# Tuning an antibody Fv against a gene transfer agent family protein

The target, a gene transfer agent family protein from Hyphomicrobiales: MANRYRGEASLETPDGALTLRLSLDALARLETAFNVETLGALTETLVGGDLTAHQLQTVLLEALVAGGDVDRPKAEARLRQIGTPLTLRQAYVDLMRATFAP

The starting antibody Fv: VH: QVQLLQGGAGLLKPSETLSLTCAVYGGSFGIKVLSWIRQPPGKGLEWIGEILEYISSNYNPSLESRISISVDTSKNQVFLRVRFVTAADTAVYFCSGGTDYNGDAYYFDIWGQGTMVTVSS VL: DIVMTQSPLSLPVTPGEPASISCRSSQSLLLSNGNNNLVWYLQKPGQAPHLLIYLASNRFSGVPGRFSGSGSGTDFTLKISRVEVEDVGVYYCMQAGDFTLTFGQGTKLEIK

Backbone model:
């Protein structure tokens, strides 16, 4: 179960909840994926919330892997299997609140 | 009761920036999703884009290079900007929203009155 | 994008008679939990649209019982059991099964 006090959010599935979080390693991978040079630039992009559908799914993939319930090959399949646009966008909002909101 | 009241420009010249406002009344932000939908005269509805809980924007790919949706929480307002307008952008523009937006349902149960925007040819 | 196709595009009816409007999607709207991301709106003349049906079959609060929605997957129907004069307007289906939301072309219901 995700814990907001630890910067975690939850992706709800029929089989139970999967943990999402933005570890330092996840952030580093996202810097590369978004072609940004600094964590500050990445943070502005994520907080701005103006991501394409592909970018949003990329963030959720890295967060799911960093959450520790699923390894990378399985994480891609899990997102495709259970990730509806509505579910994915709500999970993204929850992740941003857990990571950046006061 | 949550209400949406629209404002903004009505007549534009080509290449100008369309700027529309949607004011949210009846709660600070009781609406979880706020969307912009347009309707050219005599035509159907086209979803432009939306913002979920003022964090996650989602845009119609056909327009995403020209549009932005933003929020000013101090004024309880949501904005639509459409850059480089042409006659094809002539339409009534609606803001709309959902007050209960959980993982199963996705619908617009609150609508503004609409703003007619004309772009001269 | 998911293409939404409505039929008929024009539907003249006599008050008191039933009406039926079809909406077909180019891709399935069926979710893993059994719900369908299909919504129906009515736009009365000179007004903004208003919500009738969500998740294919759920009547929104305050919508008269004569309206019902059905269907699953790619084929959906809105039915009005007894058309009343205030039901005139344009009916739209909308899908929310993709990141891009799309509407059907609209069905204009009018009194004969």

The site was mostly helical, taking in target A53, L56, Q57 and much of P85 to R97, plus loop residues G49, D50, L51 and T84. Target R89 sat at its center, salt-bridged to heavy-chain E50. CDR-H2 supplied most of the starting contacts, while CDR-H3 lay against target L86 and CDR-L3 covered the patch around target P85.

Antibody residues are numbered sequentially along each chain. All structures and binding outcomes here were computational predictions, and none was measured.

## Trial 1

The mutations were heavy-chain I51->L and light-chain F99->Y. I51 only grazed target R89, while F99 sat against target A53, Q57, P85, L88 and R89.

Here the pair lowered predicted binding, so the starting design stayed. The variant had no reliable pose from which to read contacts. Tyrosine may have pushed a hydroxyl into a largely nonpolar patch, or leucine may have shifted CDR-H2.

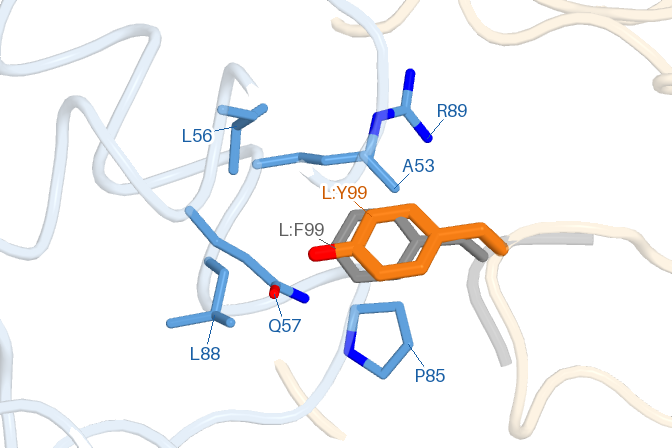
Light-chain F99->Y near target A53, Q57, P85, L88 and R89, with the old side chain gray, the new one orange and target residues blue. These views use one predicted model apiece and draw its polar contacts as dashes; a bond that most other predictions lack is treated as absent in the text.

## Trial 2

Heavy-chain Y59->H came with light-chain F99->S. Y59 rested on target D50 and hydrogen-bonded to it, and F99 covered the patch around target P85 and L88.

Relative to the best design so far, this was predicted to be a much poorer binder, and it was dropped. No dependable pose emerged. Serine would leave most of the phenyl ring's space empty, and the shorter histidine might not reach D50, so either could have been responsible.

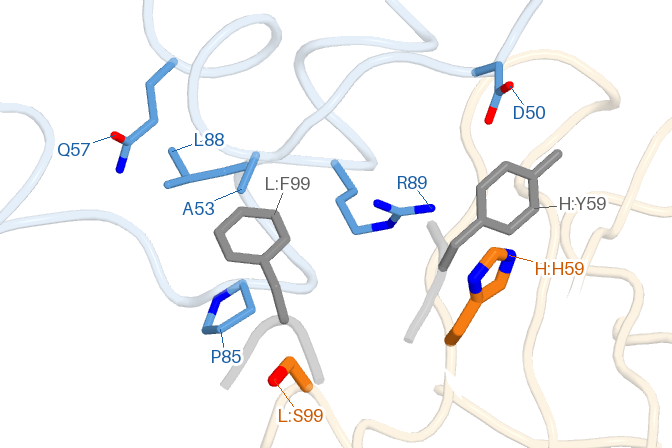
Light-chain F99->S and heavy-chain Y59->H, with target D50, A53, Q57, P85, L88 and R89.

## Trial 3

This trial combined heavy-chain Y101->F with light-chain S32->F. Y101 leaned on target L86, and S32 just brushed target P14.

The pair probably made little difference to predicted binding and was not kept. F101 still lay on L86, suggesting that the ring was enough for that contact. F32 reached target Q81 and light-chain L31 settled against target T84, but this added packing at the rim brought no net benefit.

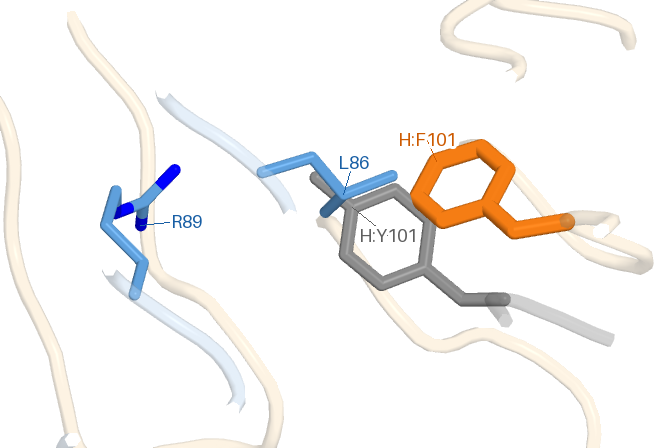
Heavy-chain Y101->F beside target L86 and R89.

## Trial 4

Next were heavy-chain S56->R and S57->G. The backbone of S56 hydrogen-bonded to target R89, and S57 made a backbone-to-backbone hydrogen bond with target G49.

The modelled result was a far looser binder, which was discarded. Its placement on the target was uncertain. Arginine would bring a positive charge close to R89, and glycine may have loosened the backbone that met G49.

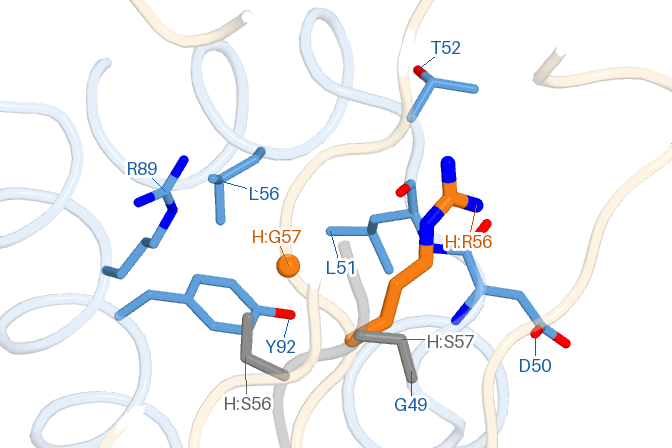
Heavy-chain S56->R and S57->G, with target G49, D50, L56, R89 and Y92.

## Trial 5

Heavy-chain L52->I was paired with heavy-chain Y59->F. L52 nestled against target R89 and V93, and Y59 hydrogen-bonded to target D50.

With these mutations, predicted engagement was severely impaired, and the starting design remained the best so far. There was no trustworthy pose. Both swaps look conservative, but phenylalanine lacks the hydroxyl that bonded to D50, and isoleucine branches closer to the backbone, which might have spoiled the fit.

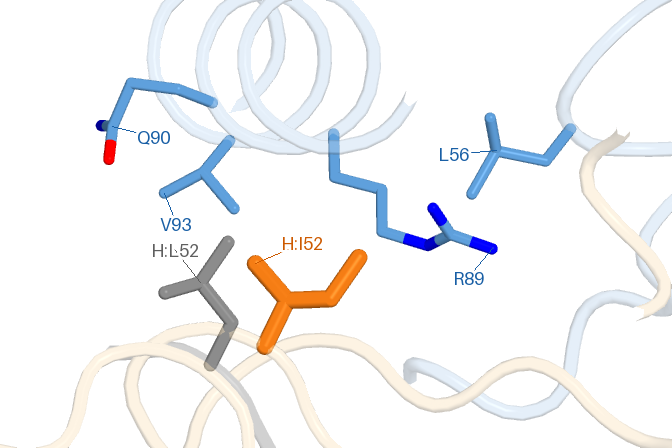
Heavy-chain L52->I among target L56, R89, Q90 and V93.

## Trial 6

The mutations were heavy-chain S57->T and light-chain F99->W. S57 held target G49 through its backbone, and F99 contacted target A53, Q57, P85, L88 and R89.

This pair registered as a predicted affinity gain and became the best design so far. T57 kept the backbone bond and added side-chain hydrogen bonds to the G49 backbone and to target D50. W99 touched the same residues as F99, and heavy-chain L52 picked up target L86. Threonine's methyl may have oriented its hydroxyl, while the larger indole may have filled the patch better without projecting a hydroxyl as tyrosine would. Their contributions could not be separated.

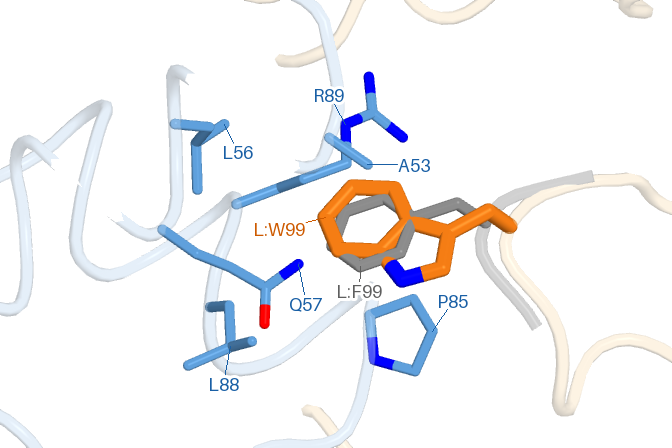
Light-chain F99->W against target A53, L56, Q57, P85, L88 and R89.

## Trial 7

Heavy-chain E53->V came with heavy-chain T57->R. E53 formed a salt bridge and a backbone hydrogen bond with target R97, hydrogen-bonded to target Q90 and lay against target V93. T57 bonded to target G49 and D50.

Here predicted binding fell sharply, and neither mutation was retained. The variant could not be placed with confidence. Valine cannot make the salt bridge or the Q90 bond, and arginine, although opposite in charge to D50, may have been too long for a spot that suited a small hydroxyl.

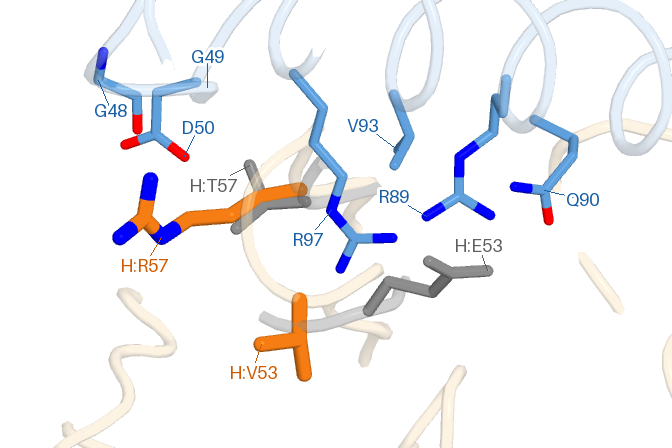
Heavy-chain T57->R and E53->V, laid onto the earlier design's pose, with target G49, D50, Q90, V93 and R97.

## Trial 8

This trial joined heavy-chain S56->V to light-chain L31->I. S56 now hydrogen-bonded to target R89 through both backbone and side chain, while L31 made only slight contact with target T84.

Against the best design so far, the variant was computed to be a far poorer binder and was set aside. No convincing pose was found. Valine has no polar side-chain group to offer R89, which is a plausible cause, though an effect of I31 on CDR-L1 could not be excluded.

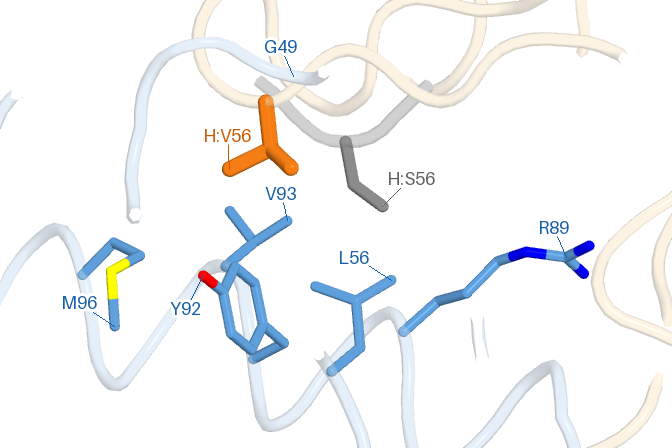
Heavy-chain S56->V near target L56, R89, Y92 and V93.

## Trial 9

Heavy-chain V33->L was tried with heavy-chain A105->S. V33 had no consistent target contact, and A105 skimmed target L86.

Predicted binding was essentially unchanged, so the trial 6 design stayed. L33 still made no steady contact, and S105 touched L86 as lightly as alanine had. Both positions were apparently peripheral enough to tolerate modest changes.

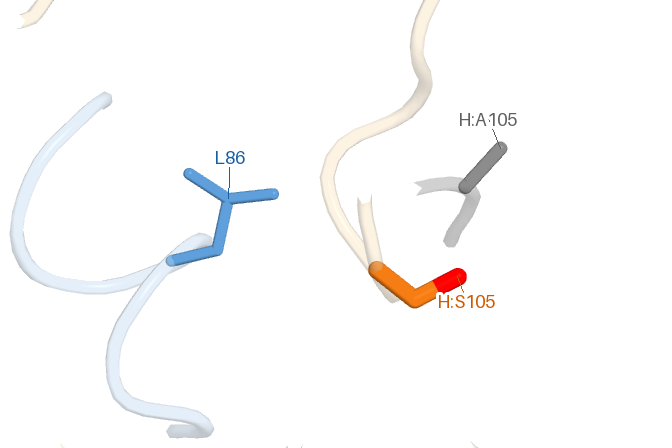
Heavy-chain A105->S next to target L86.

## Trial 10

The pair was heavy-chain N58->W and light-chain W99->D. N58 lay against target R89, and W99 covered the patch formed by target A53, Q57, P85, L88 and R89.

The variant was expected to bind much more loosely and was not kept. It lacked a reliable pose. Even with R89 nearby, aspartate would put a small charged group on largely nonpolar surface, and tryptophan at 58 may have crowded R89.

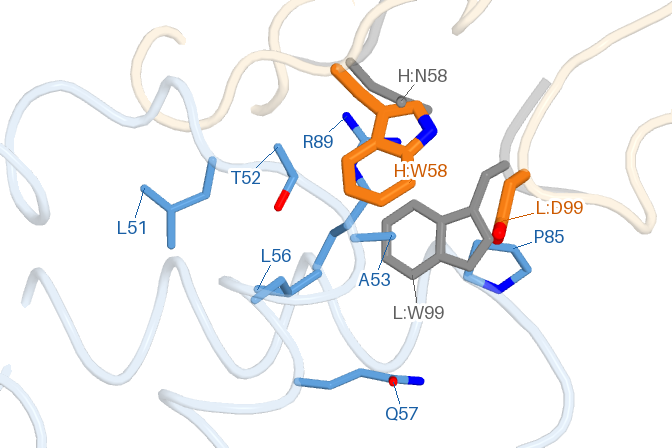
Light-chain W99->D and heavy-chain N58->W, with target A53, L56, Q57, P85 and R89.

## Trial 11

Heavy-chain I51->W came with heavy-chain G103->L. I51 grazed target R89, and G103 passed lightly over target T84, L86 and T87.

Modelled engagement was badly impaired, and both were dropped. No pose was dependable, and such faint original contacts explain little. The added bulk may have reshaped CDR-H2 or CDR-H3, especially if the latter needed glycine's flexibility.

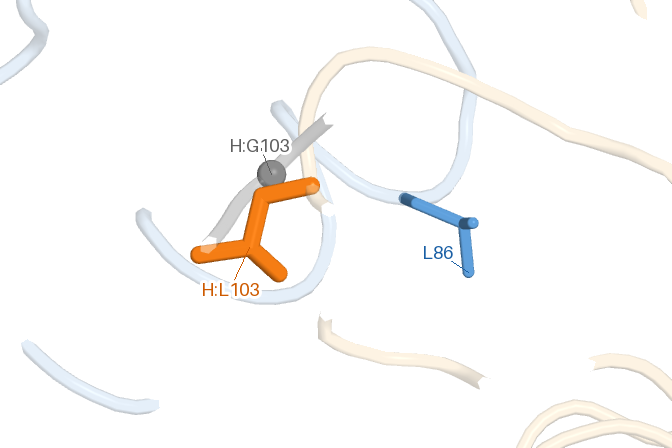
Heavy-chain G103->L beside target L86.

## Trial 12

Heavy-chain I55->M was combined with heavy-chain A105->S. I55 pressed against target V93 and R97, and A105 was at the edge of target L86.

This came out as a large predicted affinity loss and was discarded, with no credible pose. Since A105->S had been tolerated in trial 9, methionine was the likelier cause. Its flexible, unbranched chain may have fitted the helix surface less snugly than isoleucine.

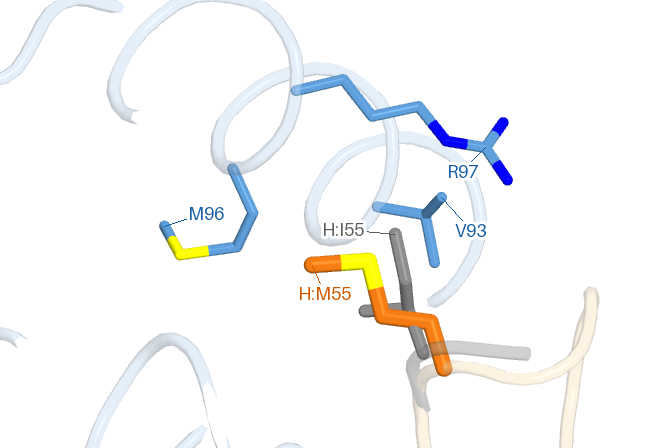
Heavy-chain I55->M with target V93, M96 and R97.

## Trial 13

Heavy-chain A105->S appeared again, with light-chain A96->T. A105 brushed target L86, and A96 had no stable contact with the target.

Here the pair raised predicted binding, giving a new best design so far. Neither residue gained a contact, but heavy-chain Y101 formed a hydrogen bond to target Q90, while heavy-chain E53 lost its packing against target V93. The effect may have been indirect, through a small shift of the CDR3 loops. A105->S had brought no gain with its earlier partners, so T96 or the combination probably mattered.

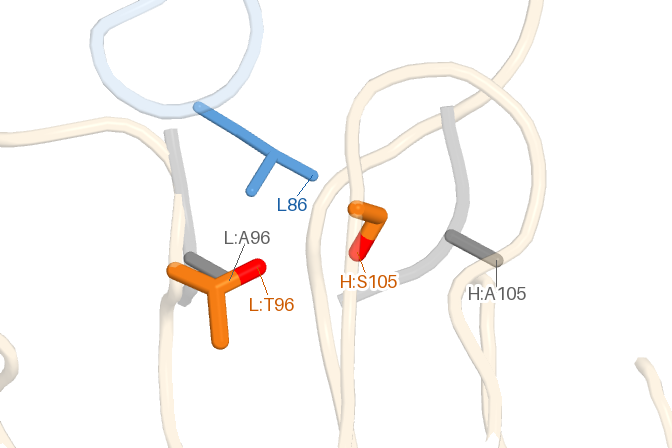
Heavy-chain A105->S and light-chain A96->T, with target L86.

## Trial 14

The mutations were heavy-chain S56->Q and light-chain G97->F. S56 hydrogen-bonded to target R89, and G97 only just reached target P85.

Relative to the best design so far, this was predicted to be a better binder, and both were carried forward. Q56 kept a side-chain hydrogen bond to R89, though not the backbone one, and now lay against target L56, R89 and Y92. F97 still only skimmed P85, and heavy-chain E53 regained target V93. Glutamine offers reach and a neutral polar tip, a combination that serine, valine and arginine lack. That makes it the more visible explanation, although F97 may have contributed.

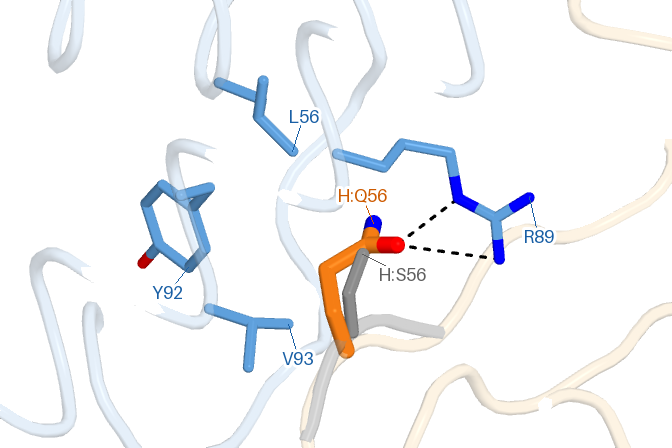
Heavy-chain S56->Q among target L56, R89, Y92 and V93.

## Trial 15

Heavy-chain L52->E was paired with heavy-chain N58->Q. Both original residues lay against target R89, and L52 also contacted target V93.

The pair greatly impaired predicted binding and was not kept. The variant's pose was uncertain. Glutamate may have buried a charge where leucine had supplied nonpolar packing, with heavy-chain E50 already pairing with R89. The longer glutamine may also have fitted poorly at 58.

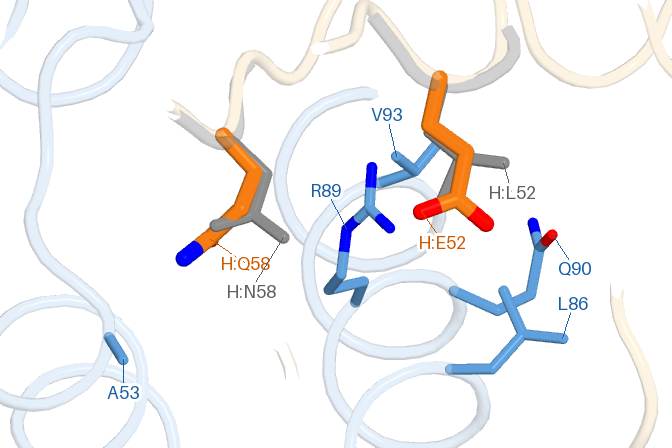
Heavy-chain L52->E and N58->Q, laid onto the earlier design's pose, with target L86, R89, Q90 and V93.

## The resulting design

The best design overall came from trial 14: VH: QVQLLQGGAGLLKPSETLSLTCAVYGGSFGIKVLSWIRQPPGKGLEWIGEILEYIQTNYNPSLESRISISVDTSKNQVFLRVRFVTAADTAVYFCSGGTDYNGDSYYFDIWGQGTMVTVSS VL: DIVMTQSPLSLPVTPGEPASISCRSSQSLLLSNGNNNLVWYLQKPGQAPHLLIYLASNRFSGVPGRFSGSGSGTDFTLKISRVEVEDVGVYYCMQTFDWTLTFGQGTKLEIK

It carried heavy-chain S56->Q, S57->T and A105->S, with light-chain A96->T, G97->F and F99->W. It had a confidently modelled interface and was predicted to bind far better than the starting design.

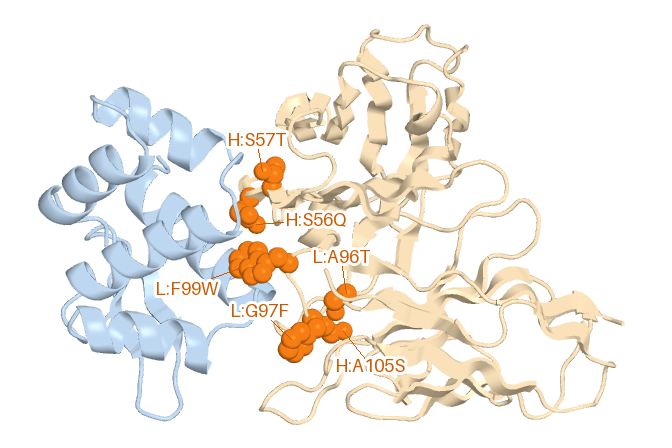
The whole final complex, with the target pale blue, the binder pale orange and side chains that differ from the start as orange spheres.

## What this target wants

The predictions favored surrounding target R89 with complementary heavy-chain residues: an acid at E50, a neutral amide with reach at Q56, and close packing from L52 and N58. Farther along the helix, they favored heavy-chain E53 for target Q90 and R97, and the branched I55 for target V93 and R97.

At the target loop, the preferred design used heavy-chain hydroxyls, with T57 bonding to the G49 backbone and Y59 to D50. The patch around target P85 and L88 suited a large aromatic, light-chain W99. Target L86 took the rings of heavy-chain Y101 and Y106, with Y101 also bonding to target Q90.

The predictions disfavored variants with small or charged residues at light-chain 99. On the heavy chain, they argued against arginine at 56 or 57, valine at 56, extra bulk at 51, 58 or 103, and replacing L52, E53, I55 or Y59, even conservatively. Because every mutation came with a partner, these preferences remain inferences.